Side-chain changes in a nanobody against small archaeal modifier protein 1

The target is small archaeal modifier protein 1: MNWKLFADLAELAGDKHVSVDVEDGATVEDALEALLADRPALEDRVLEDGELRSQINILRNGTNVLTQEEGLETDLEAGDELALFPPVSGG

The starting nanobody, numbered sequentially rather than by an antibody scheme: QWQLVESGGGLVQAGGSLRLSCTASGFLVSEISMGWYRQTAGNEREWVAFILSDGGPVYADSVKGRFTISRDNAKNTVYLQMNSLKPEDTAVYYCAAEDDGKVGPSWGQGTPVTVSS

A model of the two together, with the target as the first chain:
């Protein structure tokens, strides 16, 4: 499962592309947990008190999962591409 | 070498509209995730809108519903249509291309936008 990291997330991770391993039947939440375990420096930009920060954008194949799909419970398929945008200051 | 040339900035009254253009050379806009950042004096650049190589656009919350990003592959150009402009939108706008060969994006030189009240 491939994550593409945008804005300051790429600098924090040290890479704009991060591959994570998930099992068959995995959800977006599983892939996010794997990402944060692999790159712990991202956690504070993505989570607040263990919850997904407001204004985070997560896209699966260009579709915002939080507004147009099942959010973190969205099922993943082989070949899916995930994109992560951080909150914007002042917004 | 990749080059990005922004145009379309200027002075506009609040409530008005502008369309920014970013013409690329050295790569195809259809193959690269591209977007816009903006910067006010004394602050870091902040992302505004992106159009992904395979996907639909994504917008910062402060511009959703007012700004639209699009691309014209035949002209190798990305546009930012800015409607309902506010004084808070005053900034230098930079075109950005996500170059896989480095961590940060490739930048244009910027086009200033001033929104007067």
């Amino acid at each position: 499962m491939n994550w593409k990291l945008f804005a300051d997330l790429a600098e924090l991770a040290g890479d704009k592309h991060v591959s994570v391993d998930v099992e068959d039947g995995a959800t977006v939440e599983d892939a996010l947990e794997a990402l944060l375990a692999d790159r712990p420096a991202l956690e504070d930009r993505v989570l607040e008190d263990g919850e997904l920060r407001s204004q985070i954008n997560i896209l699966r194949n260009g579709t915002n999962v939080l507004t147009q799909e099942e959010g973190l419970e969205t099922d993943l398929e082989a070949g899916d591409e995930l994109a992560l945008f951080p909150p914007v200051s002042g917004g | 070498q990749w080059q990005l040339v922004e145009s379309g900035g200027g002075l506009v009254q609040a409530g008005g509209s502008l369309r920014l253009s970013c013409t690329a050379s050295g790569f195809l806009v259809s193959e690269i995730s591209m977007g816009w950042y903006r910067q006010t004096a004394g602050n870091e650049r902040e992302w505004v809108a992106f159009i992904l190589s395979d996907g639909g656009p994504v917008y910062a919350d402060s511009v959703k519903g007012r700004f639209t990003i699009s691309r014209d592959n035949a002209k190798n150009t990305v546009y930012l249509q800015m409607n309902s402009l506010k004084p808070e939108d005053t900034a230098v706008y930079y075109c950005a291309a996500e170059d896989d060969g480095k961590v940060g994006p490739s930048w244009g030189q910027g086009t200033p936008v001033t929104v007067s009240s």

Every structure and outcome here reflects a computed view of the interface, not a laboratory measurement.

Does the nanobody gain or lose affinity with P57I, in CDR2? It is predicted to gain a great deal, and the variant becomes the current lead. Proline has no consistent contact with the target, whereas isoleucine brushes target L59 and G62, and binder V58 loses its contact with L59. Such light contacts hardly explain so large a gain; replacing the rigid proline may also let the backbone settle better.

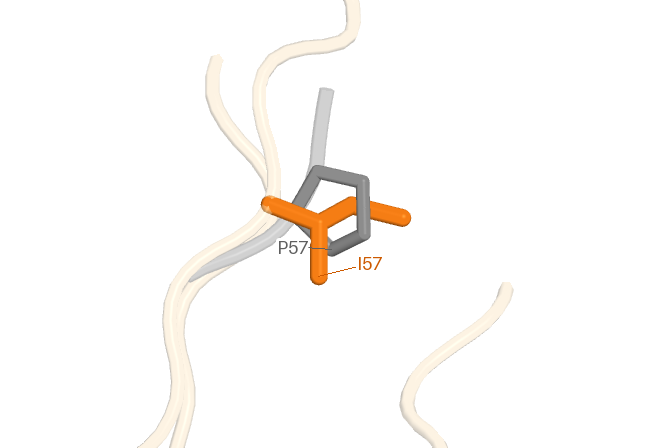
P57I, with no target residue near enough to draw; close-ups show the old side chain in gray, the new in orange and target residues in blue. Throughout, dashed lines are the polar contacts of just the one model drawn; the text follows the consensus of the predictions, so the two can differ.

How should V103I, in CDR3, rank against the current lead? The two are about level in predicted binding, so valine stays. Both side chains rest against target helix residues A10 and E11. Isoleucine also reaches target D15, with no evident benefit.

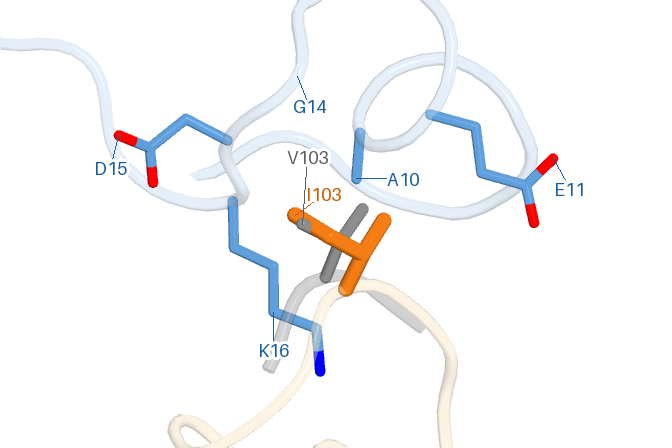
V103I beside target A10, E11, G14, D15 and K16.

With D54N in CDR2, would the binder hold the target more firmly? Yes, by prediction, and the change is carried forward. Aspartate hydrogen-bonds to the backbone of target G62, while asparagine bonds to target E81 instead. Elsewhere, binder W47 loses contact with target A7. A neutral amide that can donate a hydrogen bond plausibly suits the acidic E81 better than another negative charge does.

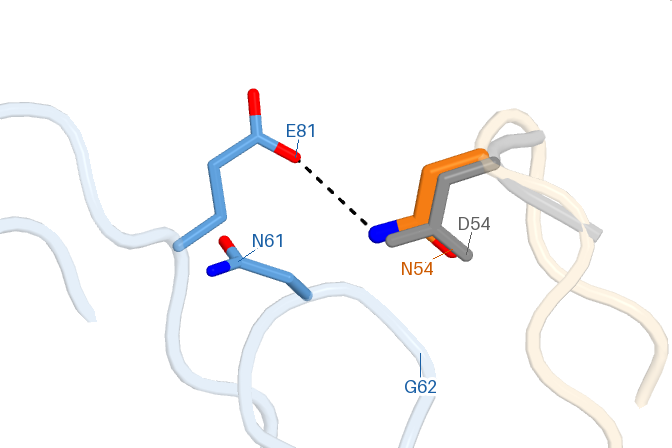
D54N with target N61, G62 and E81.

How is binding affected by S33M, in CDR1? Predicted binding suffers badly, and the change is dropped. The small serine sits against target F6, but with methionine the complex cannot be modelled reliably. The longer side chain may not fit beside that aromatic ring.

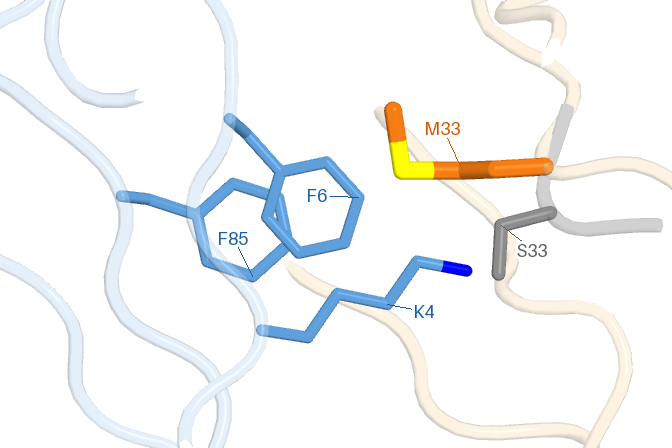
S33M near target K4, F6 and F85.

Does L52R, in CDR2, give the target a stronger partner than the current lead? No, a far weaker one is predicted, so leucine remains. It lies against target F6 and F85, while the arginine variant has no dependable placement. A long, charged side chain is probably a poor match for this hydrophobic patch.

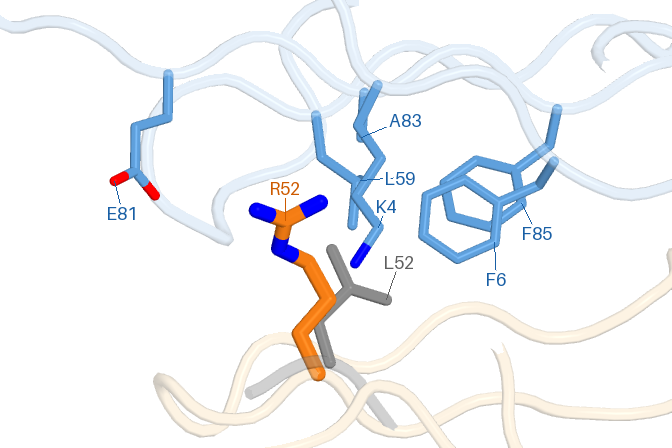
L52R, overlaid on the earlier design's pose, with target K4, F6, L59, E81, A83 and F85.

Is affinity gained or lost with N54L? The prediction is a large loss, and asparagine is kept. Leucine contacts target N61 but cannot make the hydrogen bond to target E81, and binder W47 loses its contact with target P86. These losses may contribute, though they do not clearly account for the size of the drop.

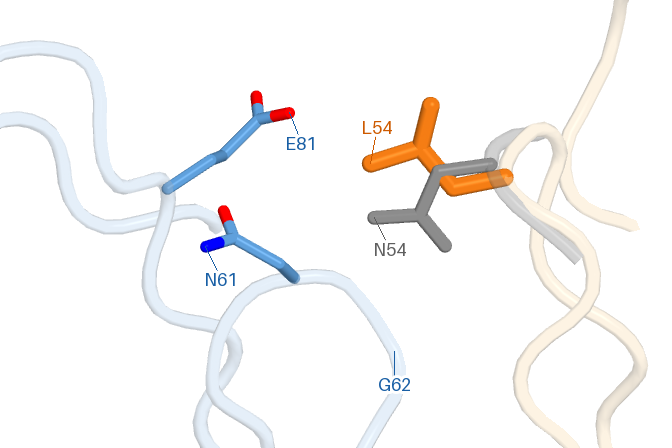
N54L beside target N61, G62 and E81.

Where does V58F, in CDR2, rank relative to the current lead? It falls far below in predicted binding and is set aside. Valine fits against N57 and F85 on the target's strands, and the phenylalanine variant yields no trustworthy arrangement. The site may have room for a compact hydrophobic group but not a ring.

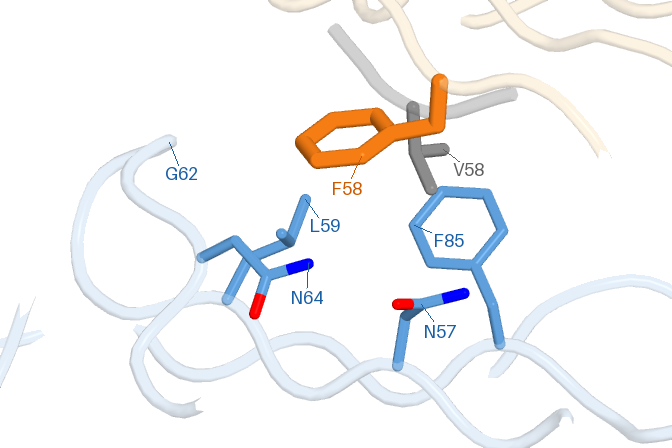
V58F among target N57, L59, G62, N64 and F85.

Would S33D give the binder a firmer hold? Yes, the modelled hold is firmer, and this variant becomes the current lead. Aspartate keeps serine's contact with target F6 and adds a salt bridge to target K4, although binder N54 loses its hydrogen bond to target E81. The short acid seems to reach the lysine's positive charge without crowding the ring.

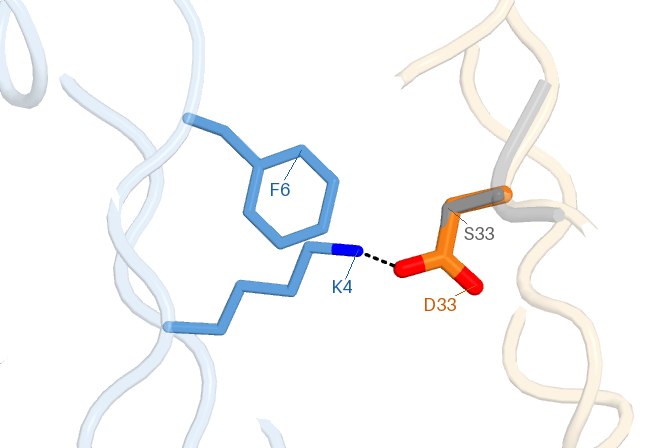
S33D with target K4 and F6.

What does G56L, in CDR2, do to binding? It is predicted to weaken it sharply, so glycine stays. Glycine only grazes target L59 and G62, whereas leucine presses against G62. Binder Y37 and V58 gain contacts with target A7 and L59, respectively, but binder L52 loses target F85. Added bulk may shift the loop away from its preferred fit.

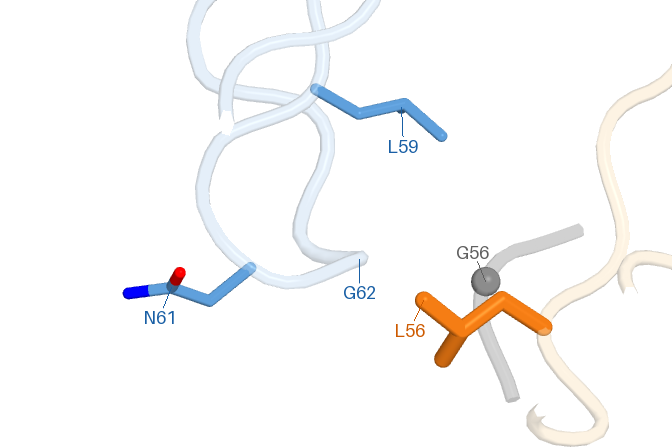
G56L near target L59, N61 and G62.

Does N54P make a stronger partner for the target? No, it is expected to make a weaker one and is not kept. In the current lead, asparagine lightly touches target N61, G62 and E81, while proline makes no lasting contact. Proline also restricts the backbone, which may not suit this loop.

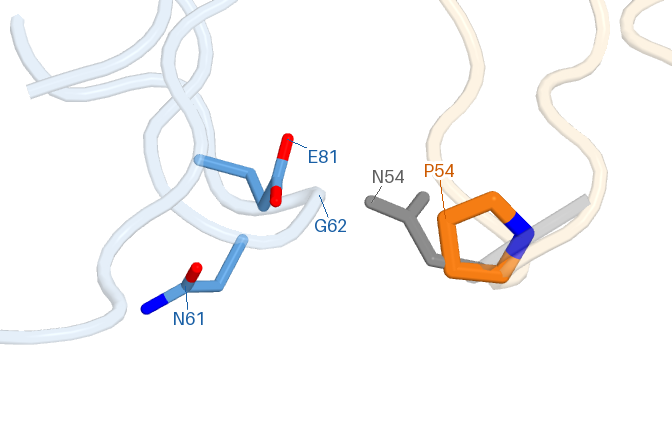
N54P with target N61, G62 and E81.

Does N54I raise or lower affinity? Neither, as computed, and the current lead stands. Isoleucine turns light touches into fuller contact with target N61 and G62. Binder V58 gains target L59, while binder W47 loses target F85. The contacts do not explain why isoleucine is tolerated when leucine fares so poorly, and the comparison is imperfect because the leucine variant lacks S33D.

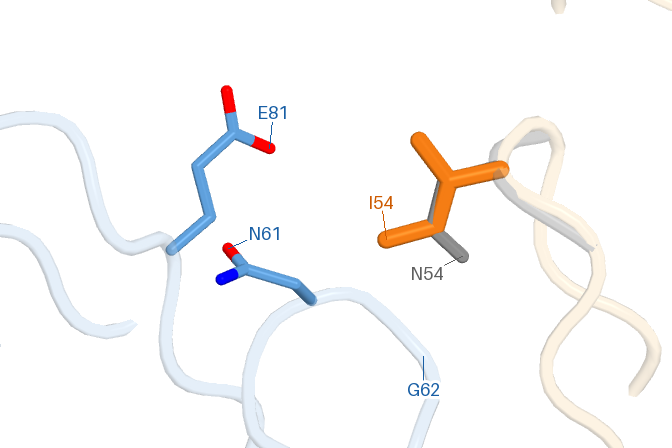
N54I beside target N61, G62 and E81.

How does N54S rank against the current lead? Its predicted binding ranks lower, so asparagine again remains. Serine still skims target N61 and G62 but no longer reaches E81. Polarity alone appears insufficient here, yet reaching E81 cannot be the whole explanation, since isoleucine manages without it.

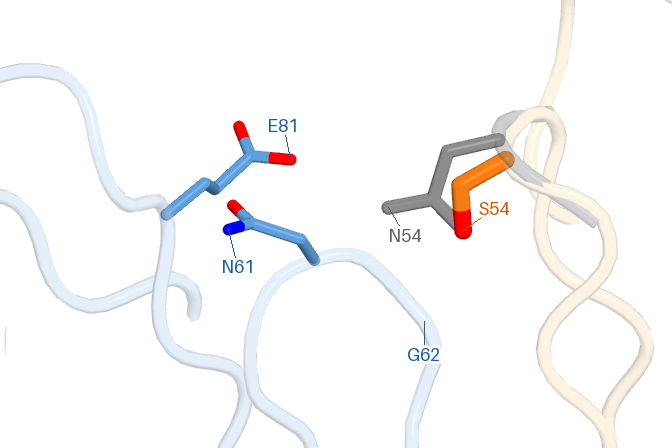
N54S near target N61, G62 and E81.

Would the binder grip more tightly with G56A? No, the predicted grip is looser, and the change is dropped. Alanine replaces glycine's glancing contacts with a closer one to target G62, and binder V58 picks up target L59. With a methyl group costly and leucine more so, this position probably needs glycine's small size or backbone freedom.

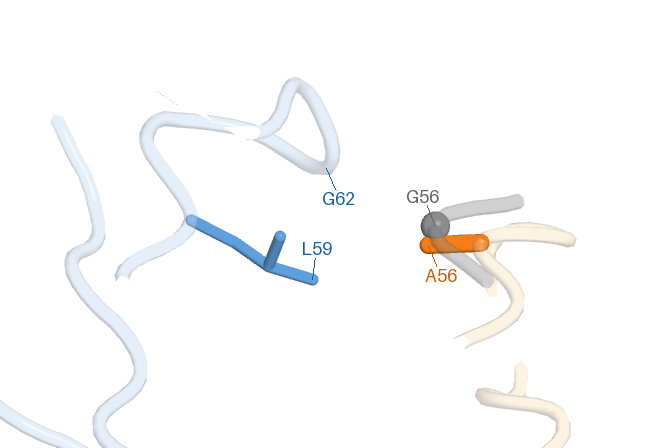
G56A with target L59 and G62.

How does binding respond to K102E, in CDR3? The prediction hardly moves, and lysine is retained. Either residue hydrogen-bonds through its backbone to target K16, which may be why reversing the side-chain charge matters so little. Binder N54 regains its bond to target E81 without a clear advantage.

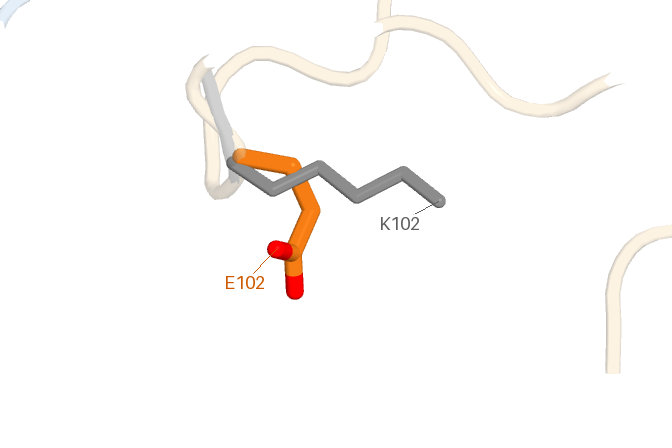
K102E, with no target residue close enough to be shown.

Is the D33F variant a stronger partner than the current lead? No, it is predicted to be much weaker, so aspartate stays. Phenylalanine cannot form aspartate's salt bridge with target K4, and no reliable bound structure emerges. Together with the methionine result, this suggests that the space beside target F6 excludes large hydrophobic side chains.

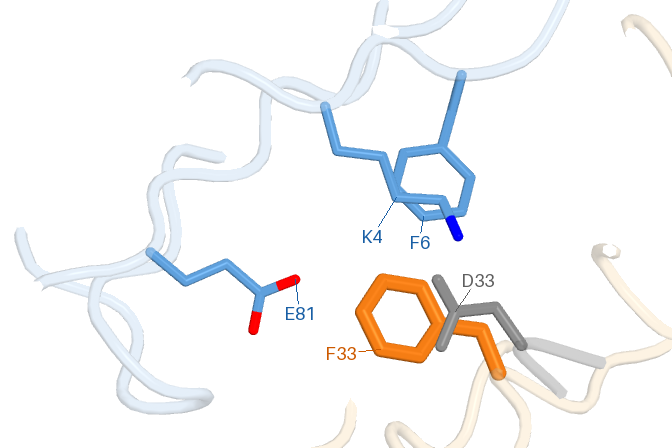
D33F near target K4, F6 and E81.

Does F50E, in CDR2, add affinity or cost it? It carries a heavy predicted cost and is rejected. Glutamate still lies against target F6 and F85, as phenylalanine does. Binder L52 trades target F85 for L59, and binder Y37 and V58 gain target A7 and L59, respectively. The likely problem is burying a charge against aromatic rings that offer it no compensating partner.

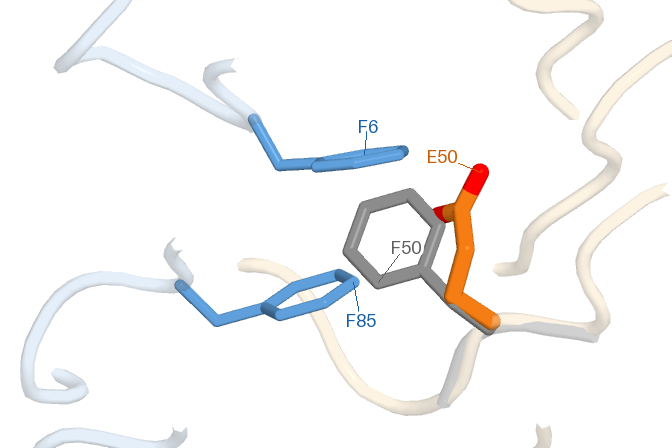
F50E beside target F6 and F85.

Where should G104L, in CDR3, be ranked? It is roughly level with the current lead in predicted binding and is not adopted. Glycine has a faint contact with target K16, while leucine leans on target E11. There appears to be room here, but little reward for placing a hydrophobic group beside a charged residue.

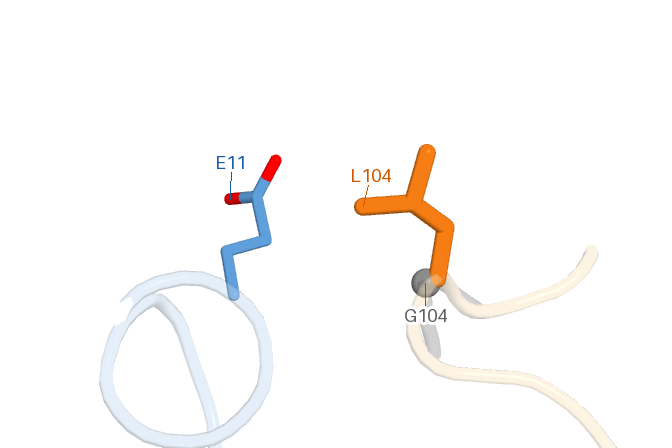
G104L with target E11.

With L52F, would the target be held more firmly? No, far less firmly according to the prediction, so leucine is kept. Phenylalanine retains target F6 and F85 and adds L59 and A83. Binder Y37 also contacts target A7 and hydrogen-bonds to its backbone, and binder E46 bonds to the backbone of target S89. These added contacts do not explain the loss, though the larger ring may force a less favorable seating.

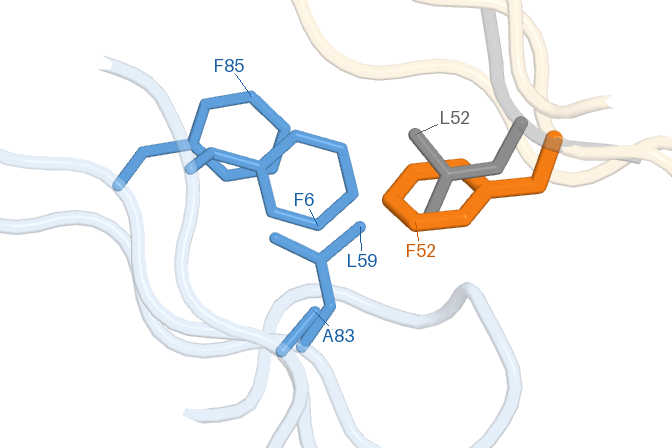
L52F among target F6, L59, A83 and F85.

The best design of the series combines S33D, D54N and P57I, and has a confidently modelled interface and far better predicted binding than the start: QWQLVESGGGLVQAGGSLRLSCTASGFLVSEIDMGWYRQTAGNEREWVAFILSNGGIVYADSVKGRFTISRDNAKNTVYLQMNSLKPEDTAVYYCAAEDDGKVGPSWGQGTPVTVSS

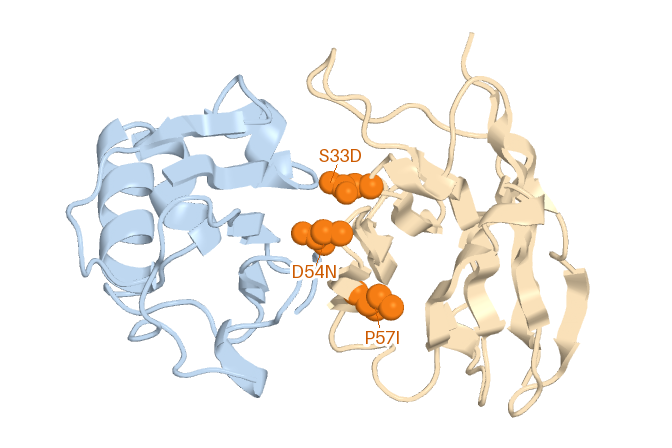
The whole final complex, with the target in pale blue, the binder in pale orange and side chains that differ from the start as orange spheres.

Against this target, the predictions favor a closely fitted hydrophobic center, with binder W47, F50, L52 and V58 covering the patch formed by target F6 and F85. Framework residues E46, W47 and A60 meet target V88. In CDR3, E98 and D100 form salt bridges with target K16 and K4, respectively, the backbones of D99 and K102 bond to K16, and V103 rests on the target's helix.

Among the side chains compared, the predictions prefer a short acid at binder position 33, an aromatic ring at 50, leucine at 52, glycine at 56, isoleucine over proline at 57 and a compact valine at 58. Asparagine and isoleucine do about equally well at 54, and the changes at 102 to 104 make little difference. The predictions disfavor charge at 50 or 52, extra bulk at 33, 52, 56 or 58, and aspartate, leucine, proline or serine at 54, even where a change adds contacts.